# Shaping a nanobody against a helix-turn-helix regulator

A single helical leucine, touched by all three of the starting nanobody's binding loops (CDRs), marks this site. It belongs to the target, a helix-turn-helix transcriptional regulator from Bacillota.

Target sequence: MKISYHRLLKLMIDKNMKKKDLQALTGLSASSIAKLSRDEMISMDALIKICAVFGVQFSDVVEIVYENADDTGQ

Starting nanobody: QVQLVESGGGLVQPGGSLRLSCAASGFTGPITLFAWFRQAPGKEREGVSWLYIGVDLITYVDSVKDRFTISRHNANNTVYLQMNMLKPEDTAIYYCAALELRRTGGLRTLTLYWGQGTQVTVSS

A model of the two together, with the target as the first chain:
């Protein structure tokens, strides 16, 4: 089971927002911003700040990828 | 026209206090974020405090936590930064910023606006 920030990255493209802009608007560390590109876990506090910037819900930013679900339909 | 006007800067001794104000006007869409940034001579602009309107979340950079307080008055769209226990390293130009959610050509966009800045100097 993995997580994905693909929806967040798509939101950023749609809003013409770069990682540097997101960092400024959220106050997150450079290391936390880098985790978004690597699909790594960030804190709930960090997710809340990101959601607040865009005015969206958690599901608009991050999703769980269920690897077993893809294997079961064979 | 969107306008952010800072005031309340000045010269203060270490340990002193200042209250910065930011008057916001001319917005046509909802403001989703008010923030304070600062820029010391020869350094990049850095975030100080963030007030996220929709979720009533307030955050601070670690170096000012427990010393600075961001607040706002809804009635006059004014944001404040109360700065206590000031240190020489707090010396900078302080900028107010606001993030507006606007509809432009049927699209929803986010636009960040900046004030002109107000100087804060902490010196003996």
């Amino acid at each position: 089971m993995k997580i994905s920030y693909h929806r967040l990255l798509k939101l950023m493209i749609d809003k013409n927002m770069k990682k540097k802009d997101l960092q400024a608007l959220t106050g997150l560390s450079a290391s936390s911003i880098a985790k978004l590109s690597r699909d790594e876990m960030i804190s709930m506090d960090a997710l809340i700040k990101i959601c607040a910037v865009f005015g969206v819900q958690f599901s608009d930013v991050v999703e769980i990828v269920y690897e077993n679900a893809d294997d079961t339909g064979q | 026209q969107v306008q952010l006007v800072e005031s309340g800067g000045g010269l203060v001794q270490p340990g002193g206090s200042l209250r910065l104000s930011c008057a916001a006007s001319g917005f046509t869409g909802p403001i989703t974020l008010f923030a304070w940034f600062r820029q010391a001579p020869g350094k990049e602009r850095e975030g100080v405090s963030w007030l996220y309107i929709g979720v009533d979340l307030i955050t601070y950079v670690d170096s000012v936590k427990d010393r600075f307080t961001i607040s706002r008055h809804n009635a006059n769209n004014t944001v404040y930064l109360q700065m206590n226990m000031l240190k020489p390293e707090d010396t900078a130009i302080y900028y107010c910023a606001a993030l507006e959610l606007r509809r432009t050509g049927g699209l929803r966009t986010l636009t960040l606006y900046w004030g002109q800045g107000t100087q804060v100097t902490v010196s003996s």

Numbering runs sequentially along each chain, not by an antibody scheme. That leucine is target L25, and binder L33, W50, L99 and L112 gather around it. Nothing here is measured: structures and outcomes alike are computed predictions.

## 1. L33F and R108E

The mutations in question are L33F and R108E, and predicted binding holds about level. In CDR1, F33 rests against target L25, as leucine does. In CDR3, E108 trades a backbone hydrogen bond to target K15 for a salt bridge, while binder L110 gains contact with target M17. The charge pairing brings no evident net benefit, and neither mutation is kept.

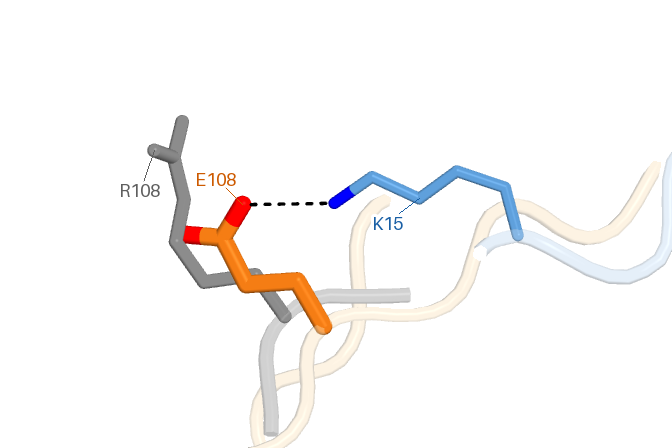
R108E beside target K15, with the old side chain gray, the new one orange and the target blue. Each close-up shows one of several predicted models, with close polar atoms joined by dashes; the discussion ignores those that don't recur across predictions.

## 2. L33F and L112F

The model suggests that L33F with L112F leaves affinity far lower than before. The original leucines, in CDR1 and CDR3, both touch target L25, but the mutant cannot be placed reliably. Since mutant 1 tolerates F33, the likely problem is F112, or two rings crowding one leucine.

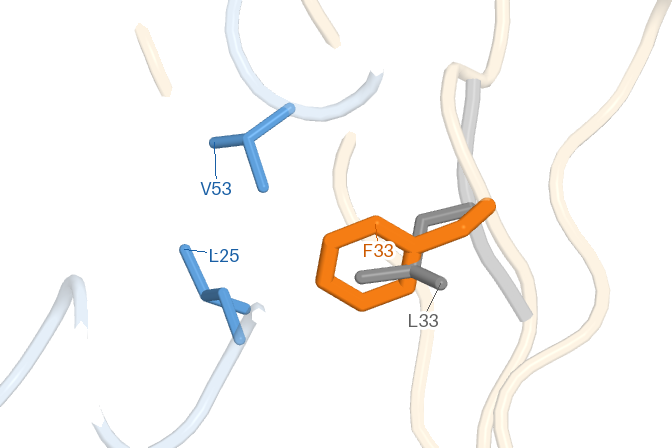
L33F, overlaid on the earlier design's pose, with target L25 and V53.

## 3. Y52R

The binder is modified through Y52R, and its predicted affinity falls steeply. In CDR2, Y52 hydrogen-bonds to the backbone of target L25 and lies against target K49 and A52. With arginine, no trustworthy binding arrangement emerges. Losing the ring and placing a positive charge near a lysine could both contribute.

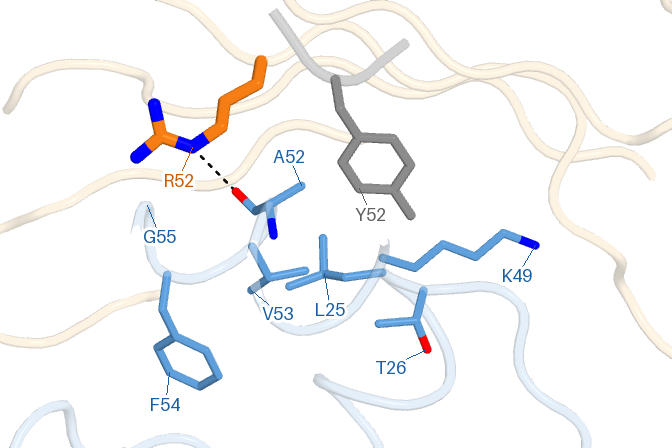
Y52R with nearby target residues, including L25, K49 and A52.

## 4. Y52L and T59V

Y52L and T59V, both in CDR2, are expected to lower affinity greatly. Both original residues touch target K49, and the mutant has no dependable pose. Leucine keeps position 52 hydrophobic but may be a poor substitute for a flat ring, although its effect cannot be separated from that of T59V.

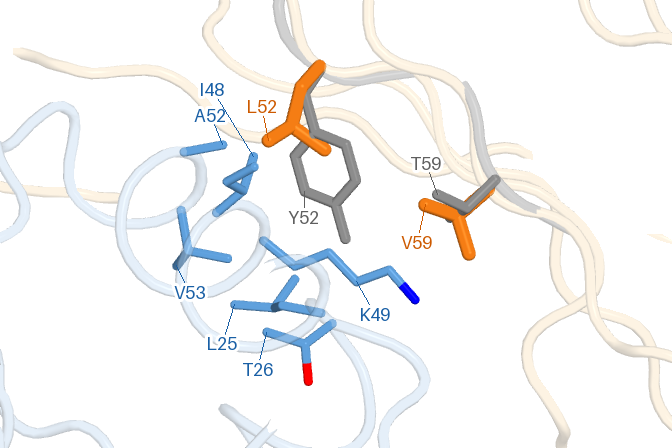
Y52L and T59V, overlaid on the earlier pose, near target L25, K49 and A52.

## 5. L33T and Y52R

Consider L33T with Y52R: modelled binding worsens sharply. Both original residues engage target L25, whereas the mutant's placement is too uncertain to assign contacts. Y52R is damaging alone, so we learn only that a smaller, more polar residue at binder position 33 does not rescue it.

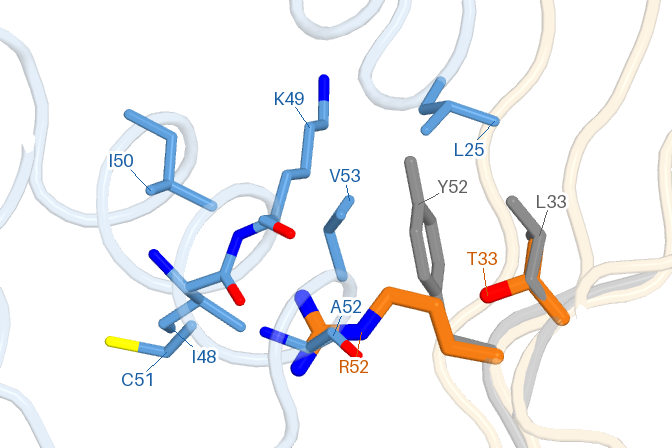
Y52R and L33T, overlaid on the earlier pose, near target L25, K49 and V53.

## 6. Y52N

According to the model, Y52N leaves affinity much lower, and the binder's position is again unresolved. Asparagine can form hydrogen bonds, but is probably too short to replace tyrosine against target L25, K49 and A52. Because it is neutral, charge repulsion cannot explain every loss at this position.

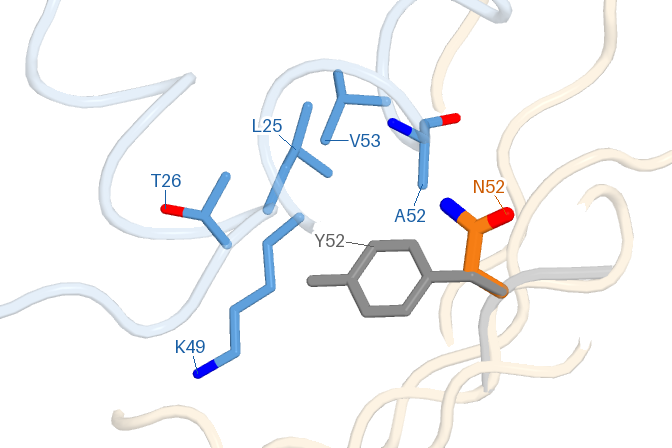
Y52N with target L25, T26, K49, A52 and V53.

## 7. R108W

When the binder is changed by R108W, its computed affinity holds roughly steady. Tryptophan keeps the backbone hydrogen bond that arginine makes to target K15. A main-chain contact needs no particular side chain, which may explain the tolerance. The starting nanobody remains the best design so far.

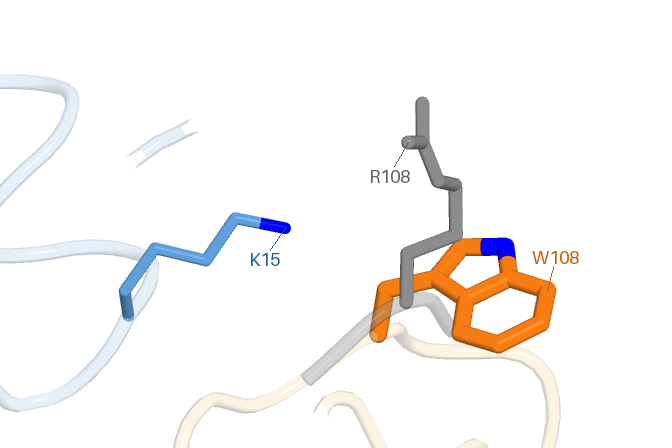
R108W beside target K15.

## 8. Y52H and L112D

Y52H and L112D are expected to cut affinity severely, and no convincing complex is found. Histidine offers target K49 and A52 a smaller, more polar ring than tyrosine, while aspartate puts a charge where leucine meets target L25. Either could disrupt the nonpolar packing.

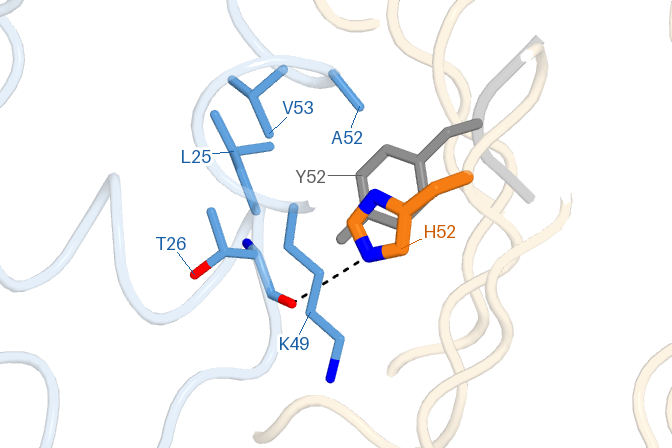
Y52H with target L25, T26, K49, A52 and V53.

## 9. Y52F and L101R

The mutations here are Y52F and L101R, and predicted binding improves. F52 gives up the hydrogen bond to target L25, but keeps its ring against target K49 and A52 and adds T26. In CDR3, R101 reaches target G55, where leucine has no steady contact. Binder T59 also gains a hydrogen bond to target K49.

Tyrosine's hydroxyl thus appears dispensable, though this pair alone cannot show which mutation earns the gain. Both are carried forward.

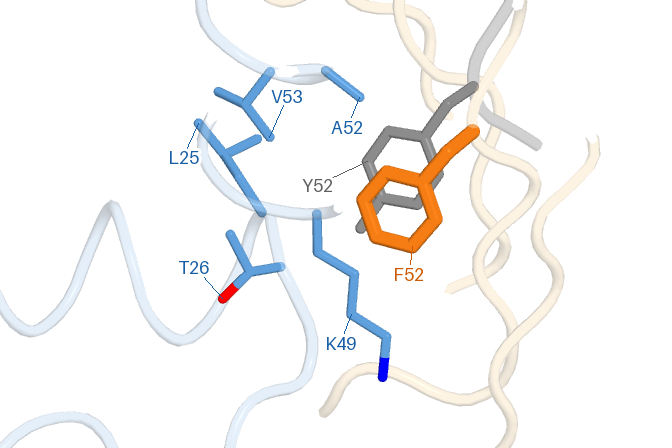
Y52F with target L25, T26, K49, A52 and V53.

## 10. G54L and R108G

The model suggests that G54L with R108G leaves affinity higher than before. In CDR2, L54 grazes target A52 and G55, while glycine makes no lasting contact. G108 retains the backbone bond to target K15 but loses the bond that R108 now makes to the backbone of target G55. The hydrogen bond from binder T59 to target K49 also goes.

These contacts do not readily explain the gain. This mutant becomes the best design so far.

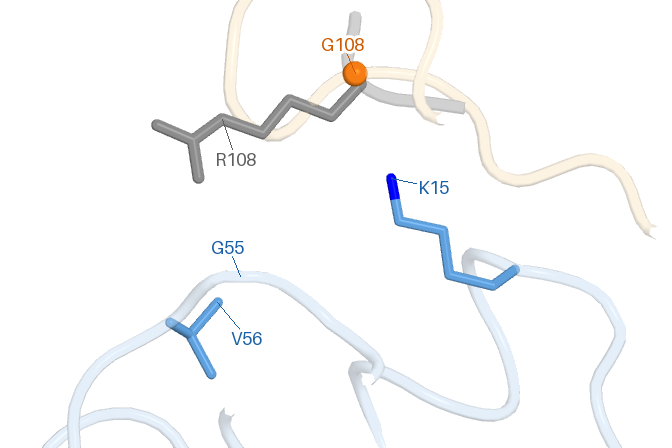
R108G with target K15, G55 and V56.

## 11. I53V

The binder is altered through I53V, and its predicted affinity rises. This CDR2 residue has no steady target contact before or after. Elsewhere, binder T32 gains a hydrogen bond to the backbone of target V53, binder F52 settles against that same valine, and binder R101 bonds to the backbone of target G55. Trimming one carbon may let the loops seat more closely. I53V is kept.

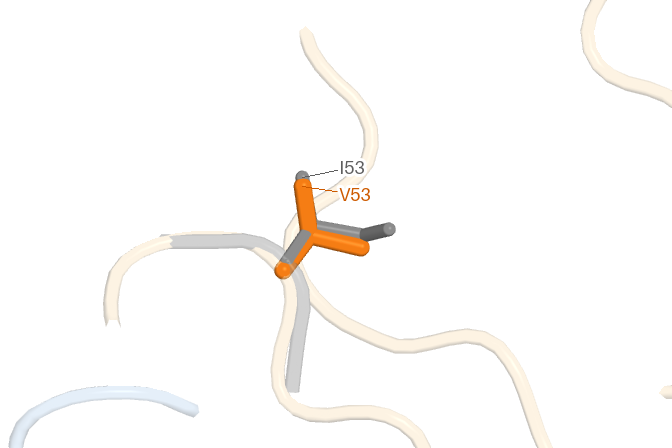
I53V, with no target residue near enough to draw.

## 12. L33F and L99Y

L33F and L99Y are expected to lower affinity substantially. Both positions still touch target L25, and Y99 in CDR3 also reaches target V53, but binder T32 loses its hydrogen bond to that valine. The larger rings may wedge the surfaces apart: an added contact need not mean a better fit.

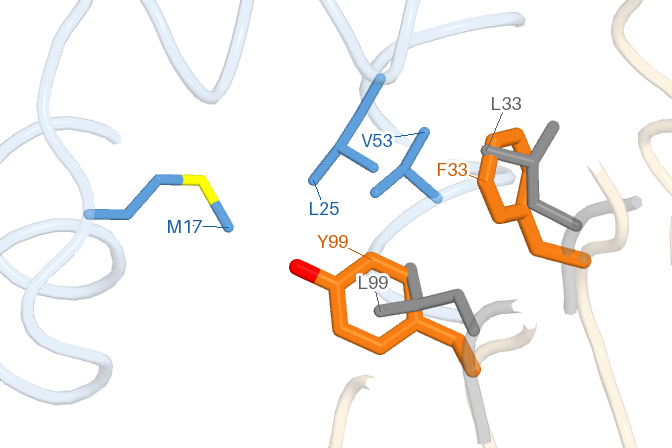
L99Y and L33F with target M17, L25 and V53.

## 13. F52Y

Now consider F52Y: modelled binding becomes far worse. The restored tyrosine hydrogen-bonds to the backbone of target L25 and T26, but loses the ring's packing against target T26 and V53. Binder T32 loses its bond to target V53, binder V55 leaves target I48, and binder W50 shifts from target T26 to L25.

Accommodating the hydroxyl seems to disturb the surrounding fit. This single mutation shows that the predictions prefer phenylalanine in the present design, so F52 stays.

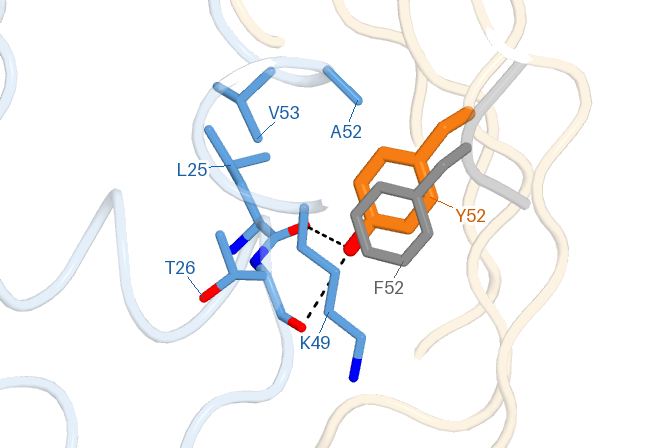
F52Y with target L25, T26, K49, A52 and V53.

## 14. W50F

In the model, W50F leaves affinity far lower than before. In CDR2, W50 hydrogen-bonds to the backbone of target A24 and covers target T26 and G27. Phenylalanine touches target L25 and G27 but lacks the indole NH needed for that bond. Both the donor and the broad ring probably matter.

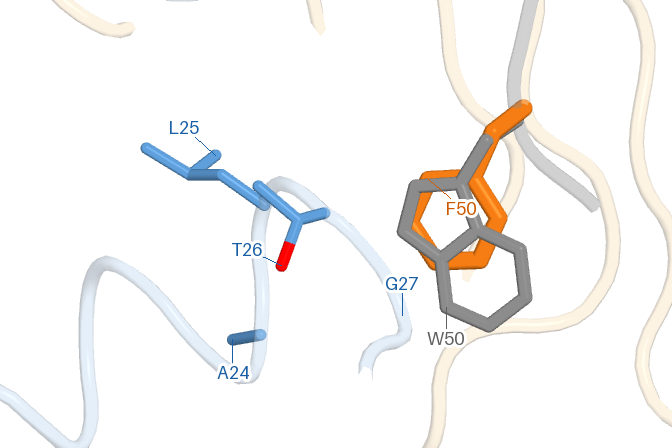
W50F with target A24, L25, T26 and G27.

## 15. P30R and R101M

With the binder modified by P30R and R101M, computed affinity rises. Position 30, in CDR1, has no stable target contact either way. M101 only brushes target F54 and G55, whereas R101 hydrogen-bonds to their backbone. The contacts do not account for the improvement, and neither mutation can be credited alone. Both join the best design so far.

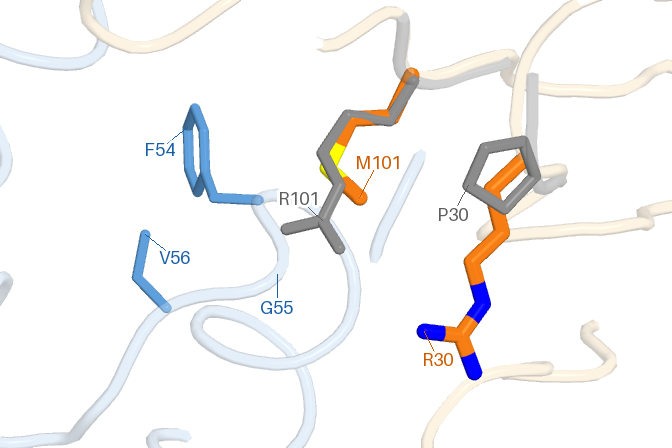
R101M and P30R with target F54, G55 and V56.

## 16. L54P

L54P in the binder is expected to lower affinity. Proline sits against target A52, replacing leucine's light touch on target A52 and G55. It also restricts the backbone and removes an amide hydrogen, which may strain CDR2. Leucine is retained.

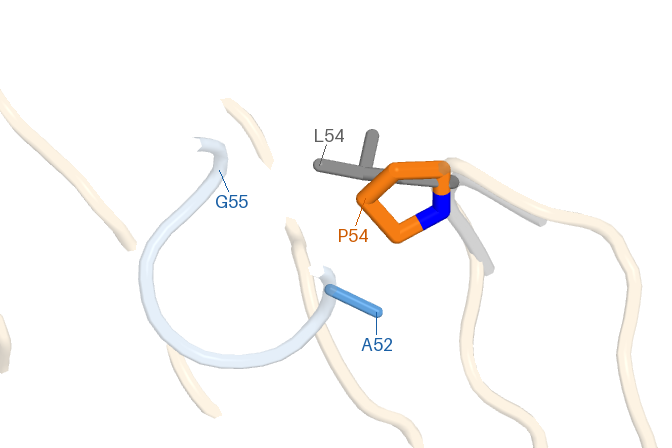
L54P with target A52 and G55.

## 17. L54V and M101R

The mutations to weigh are L54V and M101R, and predicted binding worsens. V54 makes firmer contact with target A52 than leucine does, while R101, like methionine, only skims target F54 and G55. Binder T32 and F52 both lose hold of target V53, which may explain the decline, though either mutation could be responsible. Neither is kept.

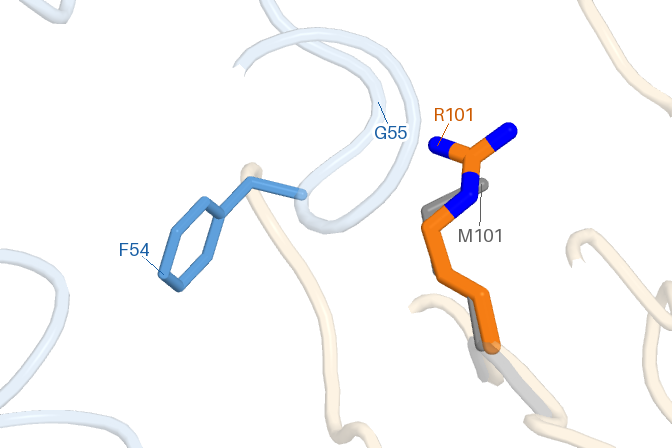
M101R with target F54 and G55.

## What this target wants from a binder

The best design overall is mutant 15, carrying P30R, Y52F, I53V, G54L, L101M and R108G. It is predicted to bind far better than the start, with a confidently modelled interface.

Final sequence: QVQLVESGGGLVQPGGSLRLSCAASGFTGRITLFAWFRQAPGKEREGVSWLFVLVDLITYVDSVKDRFTISRHNANNTVYLQMNMLKPEDTAIYYCAALEMRRTGGLGTLTLYWGQGTQVTVSS

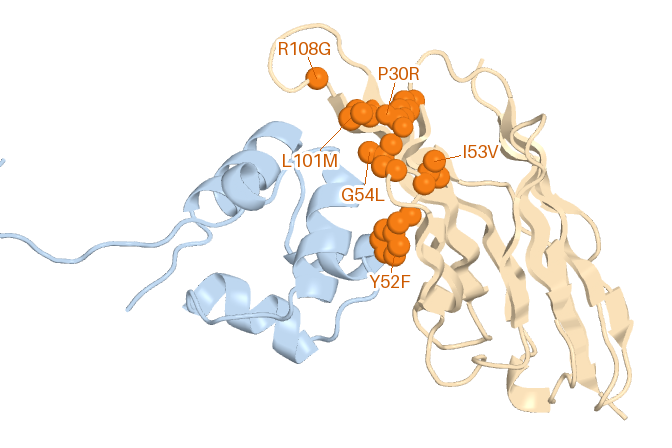
The final complex, with the target pale blue, the binder pale orange and side chains that differ from the start as orange spheres.

The predictions favor leucines at binder positions 33, 99 and 112 around target L25. Beside them, they favor tryptophan at 50, bonding to the backbone of target A24, and phenylalanine at 52, spanning target T26, K49, A52 and V53. Binder F37, V55, L57 and L110 extend the nonpolar surface.

Binder T32 bonds to the backbone of target V53, apparently helped by valine at the binder's own position 53. Binder positions 107 and 108 hold target K15 through their main chain, and 108 accepts very different side chains. R30, L54 and M101 belong to the favored design, but their individual contributions are uncertain.

The predictions argue against paired aromatic substitutions around target L25, phenylalanine at 50, arginine, asparagine or a restored tyrosine at 52, and proline at 54. Overall, they favor a close nonpolar fit that preserves the backbone hydrogen bonds around it.